# Nanobody variants against a DUF3010 protein

The target is a DUF3010 domain-containing protein from Gammaproteobacteria. The site combines a pair of strands and their connecting turn with nearby loops, helices and the end of the chain.

Target sequence: MKIFAVELKGKEANLCLLSLKQGMFSIPDCRSQKLVLSDAFDNQQMRQFQKSFQKLIEDYQVEHVVIKTRETRGKHAGSAESFKMETAIQLIADLDVTFISNADIKEKLKRNPLSVDFRGTGLRQFQENAFVAGYAFLSK

Starting nanobody: QLQLVESGGGLVQAGGSLRLSCTASGSTYGMGWFRQGPGKEREFVAYIWRDGGSTYYADSVKGRFTISRDNAKNTLYLQMNSLKSEDTAVYYCAAQEDITDEENVWGKGTRVTVSS

All structures and outcomes here are computed predictions, and none comes from experiment. Residues are numbered sequentially along each chain, without an antibody numbering scheme.

In the starting design, the first running best, binder Phe34, Phe44 and Tyr47 gather around the target's turn at Gln22 and Gly23. Binder Gln96, Ile99, Thr100 and Glu102 follow the target from Met24 to Asp29, while binder Trp49, Asp51 and Ser54 meet target Ser115. All mutations are in the binder.

1. What happens on changing Asp51 to Ser, Tyr56 to Ala and Ile99 to Leu? Predicted binding is greatly reduced. In the running best, Asp51 hydrogen-bonds to target Ser115, Tyr56 grazes target Gly23, and Ile99 lies against target Ile27, their backbones hydrogen-bonded. The mutant cannot be placed reliably on the target, and the loss cannot be assigned to any one mutation.

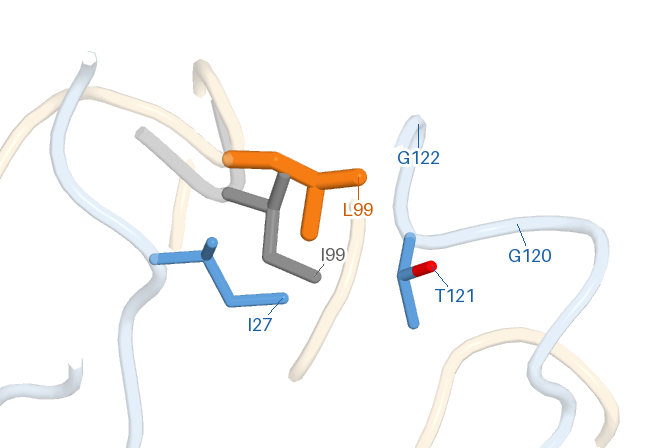
Binder Ile99 to Leu is shown with the old side chain in gray, the new one in orange, and target Ile27, Gly120, Thr121 and Gly122 in blue. Dashes in these pictures mark polar contacts in a single prediction; the discussion ignores those that don't recur across predictions.

2. How does Ile99 to Val fare alone? It comes out far behind in the prediction. Valine keeps the branched shape but is a carbon shorter, so it may cover target Ile27 less well and give less support to the backbone pairing. This is an inference, since the mutant has no dependable bound structure.

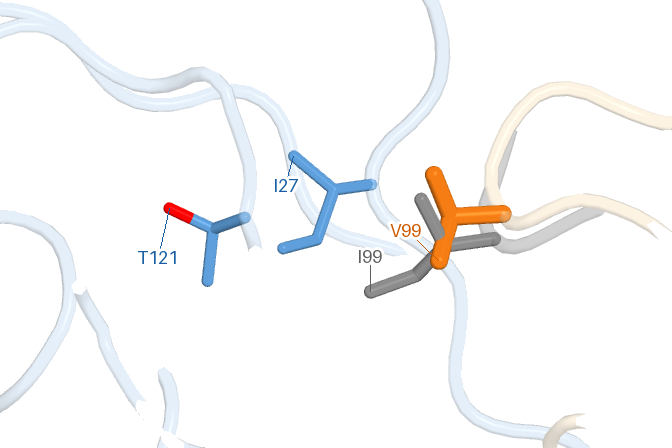
Binder Ile99 to Val is laid onto the earlier pose, beside target Ile27 and Thr121.

3. What about Tyr29 to Phe, Asp51 to Asn and Asn104 to Tyr? Predicted binding is about unchanged, and the mutations are not kept. The binder shifts: Phe29 reaches target Phe25, Tyr104 rests on target Met24, and position 51 trades target Ser115 for contact with Asn112 and a hydrogen bond to Tyr135. Binder Trp49 leaves target Val116 for Gly23, Tyr135 and Leu138, while binder Ile99 lets go of target Ile27. The gains and losses may roughly cancel.

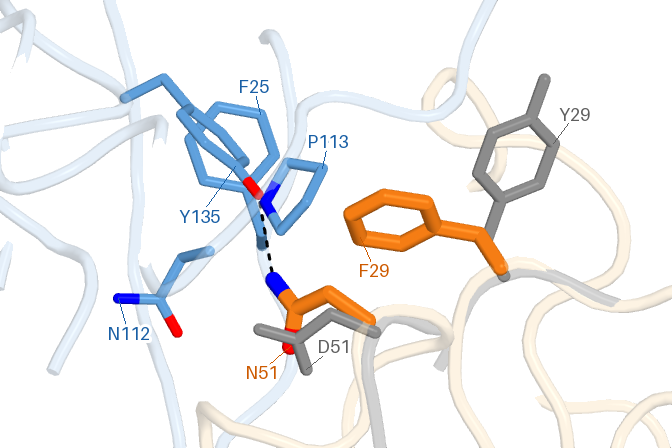
Binder Asp51 to Asn and Tyr29 to Phe appear with target Phe25, Asn112, Pro113 and Tyr135, the old binder laid onto the new pose.

4. What follows from Tyr47 to Phe, Trp49 to Tyr and Ile99 to Trp? The calculation strongly disfavors this mutant. The original residues touch target Gly23 and Met24 (Tyr47), Phe25, Ser115 and Val116 (Trp49), and Ile27 (Ile99). No trustworthy arrangement replaces these contacts. Aromatic rings differ in size and hydrogen bonding, so any of the swaps could matter.

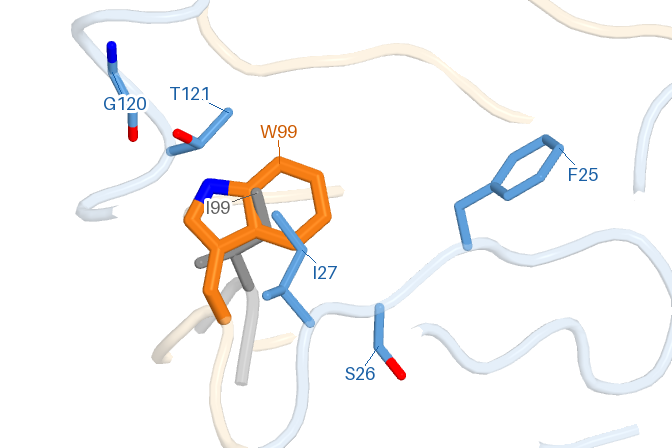
Binder Ile99 to Trp is shown among target Phe25, Ser26, Ile27, Gly120 and Thr121.

5. How does the prediction respond to Asn104 to Val? The mutant falls far behind, with no convincing placement on the target. Asn104 only brushes target Met24, so the contacts do not explain the result. Perhaps the branched valine alters the shape of the binder's own loop.

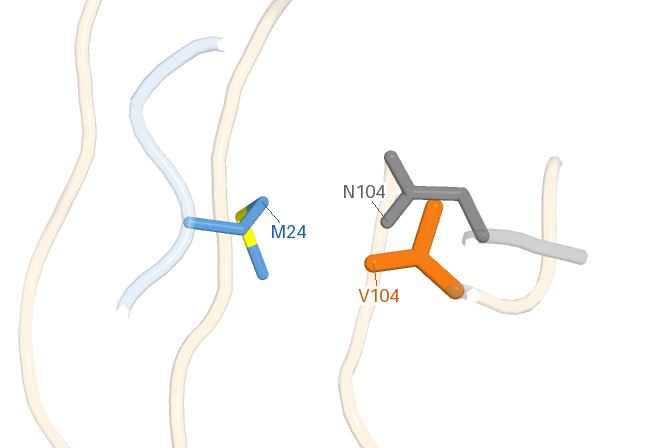
Binder Asn104 to Val is shown next to target Met24.

6. What does Tyr47 to Trp do? It sharply reduces predicted binding. Tyr47 lies against target Gly23 and Met24, and because glycine has no side chain, a ring there can sit close to the backbone. The larger tryptophan may not fit, though the modelled complex is too uncertain to show this.

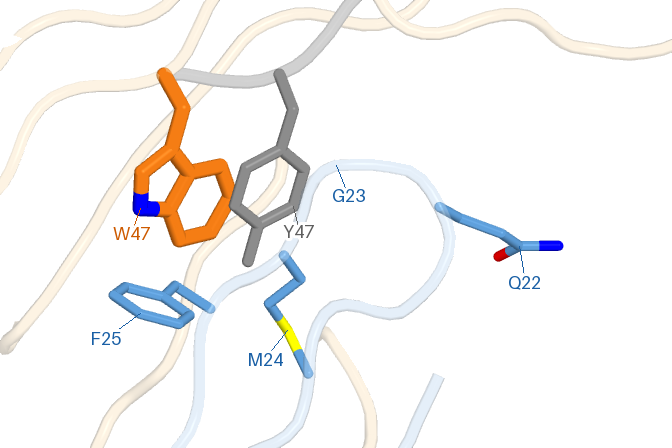
Binder Tyr47 to Trp faces target Gln22, Gly23, Met24 and Phe25.

7. Where do Gly30 to Ala, Trp49 to Val and Glu103 to Asp leave the design? It lands far behind in the prediction, without a settled binding position. Gly30 has no stable target contact in the running best, and Glu103 only skims target Met24. Removing the broad ring that meets target Phe25, Ser115 and Val116 is a plausible cause, but that mutation is not isolated.

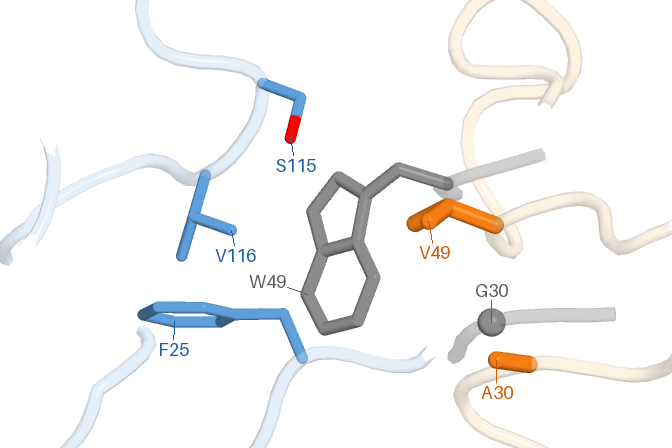
Binder Trp49 to Val and Gly30 to Ala are drawn with target Phe25, Ser115 and Val116.

8. What comes of Ser54 to Tyr, Thr100 to His and Asp101 to Gly? They are heavily disfavored by the calculation. Ser54 hydrogen-bonds to target Ser115, Thr100 touches target Asp29, and Asp101 grazes target Met24 and Ser26. The new rings add bulk and glycine adds flexibility, but with no reliable complex their effects remain unclear.

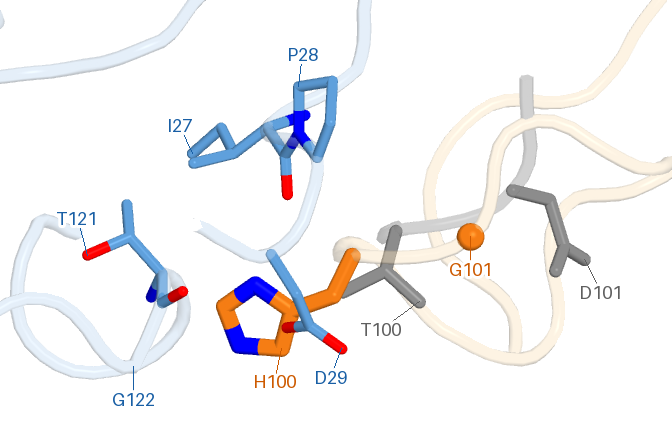
Binder Thr100 to His and Asp101 to Gly are shown near target Ile27, Pro28, Asp29, Thr121 and Gly122.

9. And Ser54 to Leu, Thr100 to Val and Asn104 to Ser? Predicted binding is much reduced. Leucine cannot make serine's side-chain hydrogen bond to target Ser115, valine removes a hydroxyl beside target Asp29, and position 104 changes near target Met24. Lost polarity may contribute, although the mutant's own contacts cannot be established.

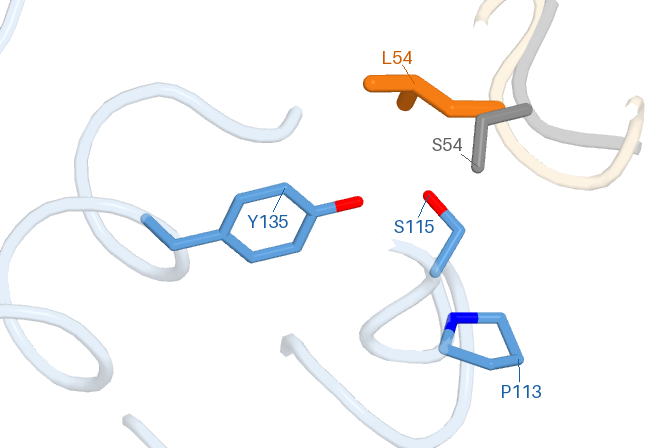
Binder Ser54 to Leu is laid onto the earlier pose, with target Pro113, Ser115 and Tyr135.

10. What is the effect of Tyr47 to Ala? The mutant comes out behind in the prediction. Alanine still touches target Gly23 but no longer reaches Met24, which probably accounts for the cost. The setback is milder than with tryptophan, suggesting that this spot tolerates a gap better than extra bulk.

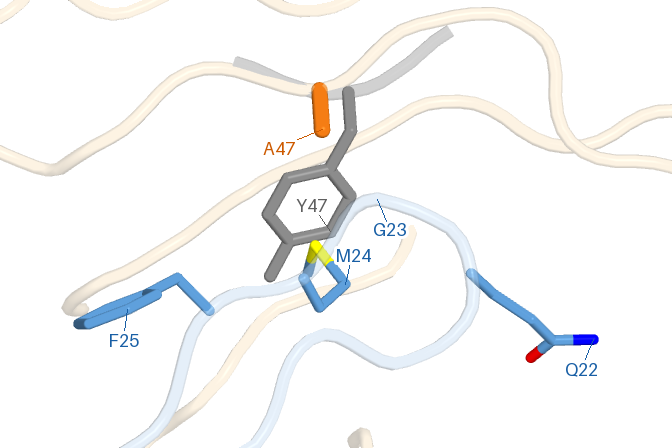
Binder Tyr47 to Ala is shown against target Gln22, Gly23, Met24 and Phe25.

11. How does Asp51 to Asn fare alone? Predicted binding is greatly improved, and this mutant becomes the running best. Where aspartate bonds to target Ser115, asparagine hydrogen-bonds to target Tyr135 and the backbone of Pro113. Its amide can donate a hydrogen bond to a backbone carbonyl, which charged aspartate cannot, and this may explain the gain. Binder Trp49 also leaves target Val116, meets Leu20 and bonds to the Gly23 backbone, while binder Tyr29 takes over at target Val116. Mutant 3 carries the same asparagine, so its companion mutations apparently offset the benefit.

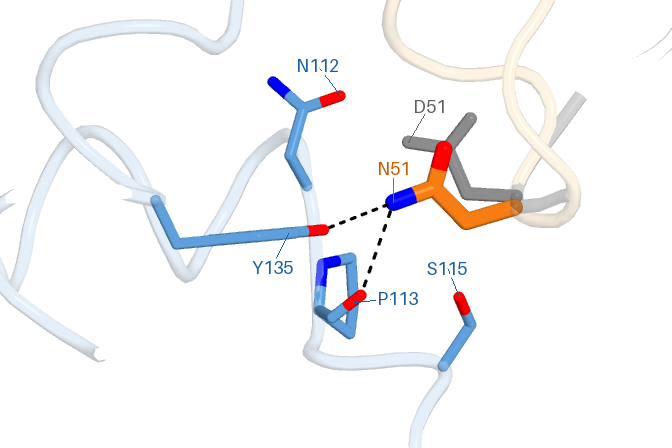
Binder Asp51 to Asn appears with target Asn112, Pro113, Ser115 and Tyr135, the old binder laid onto the new pose.

12. With Asn51 in place, what do Arg50 to Ser, Gly53 to His and Ser54 to Thr do? They come out ahead in the prediction and all enter the running best. Ser50 hydrogen-bonds to target Ser115, replacing arginine's contact and its bond to that residue's backbone. His53 rests against target Pro113, where glycine only brushes Arg111 and Asn112. Thr54 keeps a hydrogen bond to target Asn112 and fits against it, though serine's bond to the target Lys140 backbone goes. A closer fit to this loop may be responsible, but the credit belongs to the set.

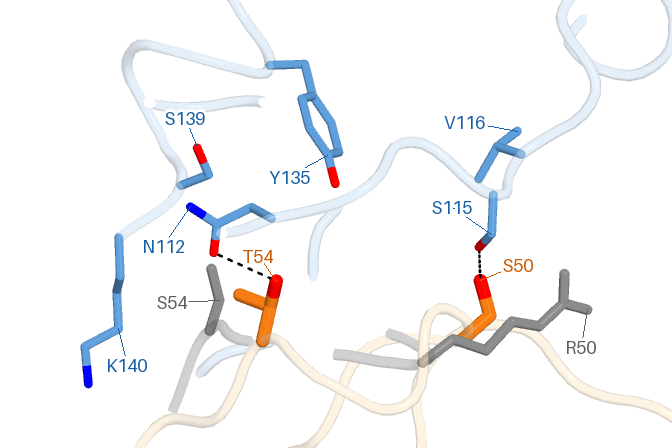
Binder Ser54 to Thr and Arg50 to Ser are drawn with target Asn112, Ser115, Val116, Tyr135, Ser139 and Lys140.

13. What happens with Trp49 to Ser? The calculation strongly disfavors it and finds no credible docking. In the running best, the tryptophan sits among target Leu20, Phe25, Tyr135 and Ser139 and hydrogen-bonds to the Gly23 backbone. It thus bridges the strands and the last helix, a largely hydrophobic span that serine is probably too small and polar to fill.

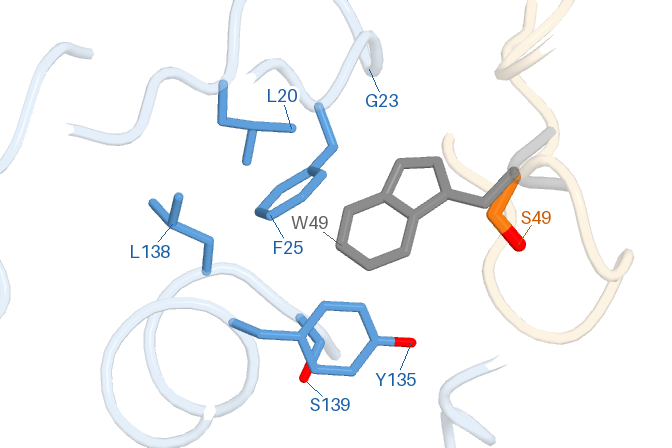
Binder Trp49 to Ser is laid onto the earlier pose, amid target Leu20, Gly23, Phe25, Tyr135, Leu138 and Ser139.

14. How do Ser50 to Leu, Gln96 to Ala and Asn104 to Trp compare with the running best? They trail far behind in the prediction, leaving the bound arrangement uncertain. Leucine lacks the hydroxyl that bonds to target Ser115. Alanine lacks the long amide side chain that lies along target Met24 and bonds to the Phe25 backbone. Tryptophan adds bulk near the same methionine, and any of these changes could contribute.

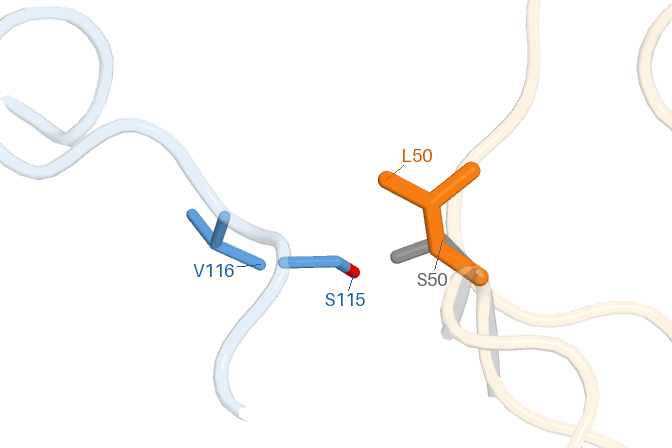
Binder Ser50 to Leu is laid onto the earlier pose, beside target Ser115 and Val116.

15. What results from Trp49 to Ser, Asn51 to Asp and Tyr56 to Arg? Predicted binding is severely reduced, and no dependable complex emerges. In the running best, Tyr56 contacts target Leu20, Gly23 and Lys140 and bonds to the Leu138 backbone. Arginine would bring positive charge near that lysine, and Asp51 gives up the amide. Since Ser49 alone produces a large loss, the cost of the others is unknown.

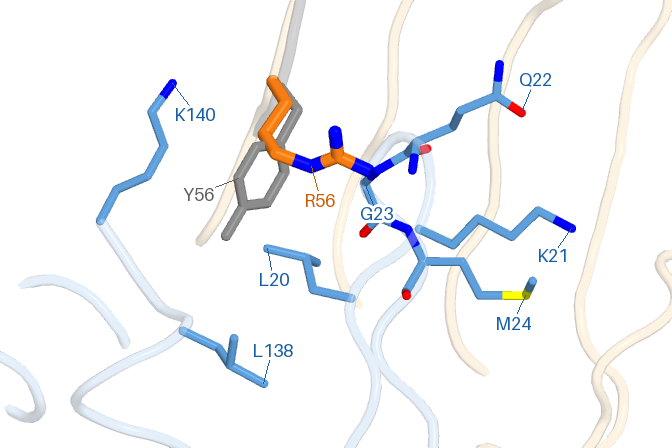
Binder Tyr56 to Arg is laid onto the earlier pose, with target Leu20 through Met24, Leu138 and Lys140.

16. What if Trp49 to Ser comes with Ser50 to Arg and Glu97 to Arg? This mutant is strongly disfavored by the calculation and cannot be positioned with confidence. Arg50 is compatible with target Ser115 in mutant 11, and Glu97 has no lasting target contact. The missing tryptophan is the simplest explanation, and the arginines do not make up for it.

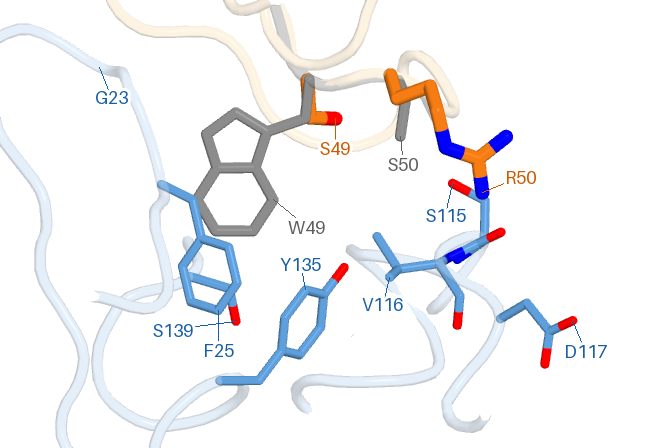
Binder Trp49 to Ser and Ser50 to Arg are laid onto the earlier pose, near target Gly23, Phe25, Ser115, Val116 and Tyr135.

17. How about Asn51 to Asp, His53 to Arg and Glu103 to Asp? The prediction puts them far behind, with no clear binding geometry. Asn51 bonds to target Pro113, Ser115 and Tyr135, His53 leans on that proline, and Glu103 forms a salt bridge with target Lys21. Reversing the mutation of mutant 11 probably hurts. Arginine near target Arg111 and a shorter acid at position 103 may add to the loss.

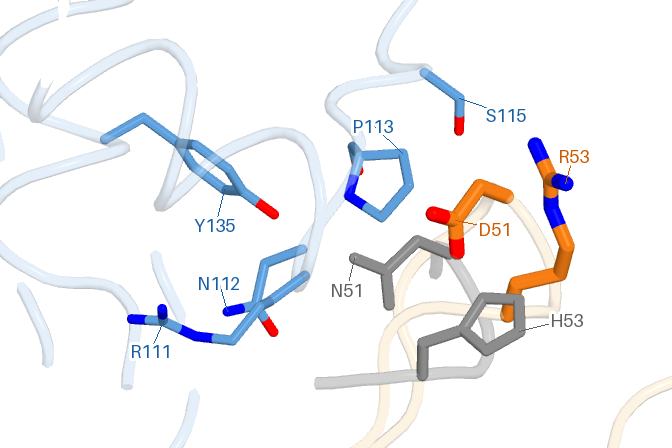
Binder Asn51 to Asp and His53 to Arg are shown with target Arg111, Asn112, Pro113, Ser115 and Tyr135.

18. What do Tyr47 to Phe, Ser50 to Gly and Asn104 to Gly bring? Predicted binding is greatly reduced. Phe47 still meets target Gly23 and Met24, and position 104 still grazes that methionine, but Gly50 loses the bond to target Ser115. The binder shifts, bringing its Phe44 onto target Gly23 and its Tyr29 off target Val116. Binder Trp49 returns to that valine, giving up target Leu20 and the Gly23 backbone bond. This undoes much of the rearrangement in mutant 11, which may explain the loss without singling out a mutation.

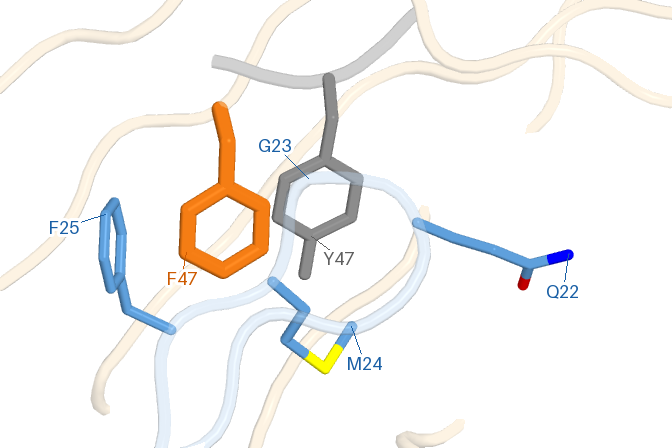
Binder Tyr47 to Phe is drawn beside target Gln22, Gly23, Met24 and Phe25.

The best design overall is mutant 12, which carries Arg50 to Ser, Asp51 to Asn, Gly53 to His and Ser54 to Thr. It comes out far ahead of the start in the prediction, and its interface is modelled with confidence.

Final sequence: QLQLVESGGGLVQAGGSLRLSCTASGSTYGMGWFRQGPGKEREFVAYIWSNGHTTYYADSVKGRFTISRDNAKNTLYLQMNSLKSEDTAVYYCAAQEDITDEENVWGKGTRVTVSS

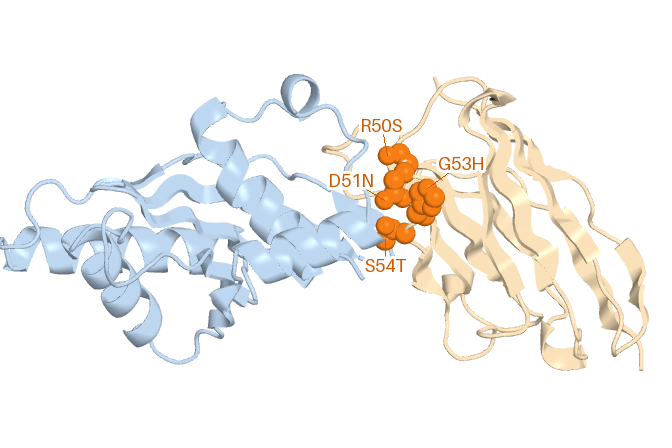
The whole final complex shows the target in pale blue and the binder in pale orange, with side chains that differ from the start as orange spheres.

The predictions favor a binder with an aromatic core against the target's strands and turn. Binder Trp49 spans target Leu20, Phe25 and Tyr135 while bonding to the Gly23 backbone. Binder Tyr47 covers target Gly23 and Met24, and is preferred to both alanine and tryptophan. Binder Phe34, Phe44 and Tyr56 complete this surface, though none is tested alone.

Against the target loop from Asn112 to Ser115, the predictions favor neutral hydrogen-bonding side chains. The clearest case is asparagine over aspartate at binder position 51, with Ser50, His53 and Thr54 supported as a group. Along the target strand and just beyond, the favored design keeps binder Gln96 and Ile99 bonded to the target backbone, while binder Glu102 and Glu103 pair with target Lys2 and Lys21, respectively.

The mutations to avoid, each disfavored on its own, are Trp49 to Ser, Tyr47 to Trp or Ala, Ile99 to Val and Asn104 to Val. The last of these shows that a residue with little target contact can still matter greatly to predicted binding.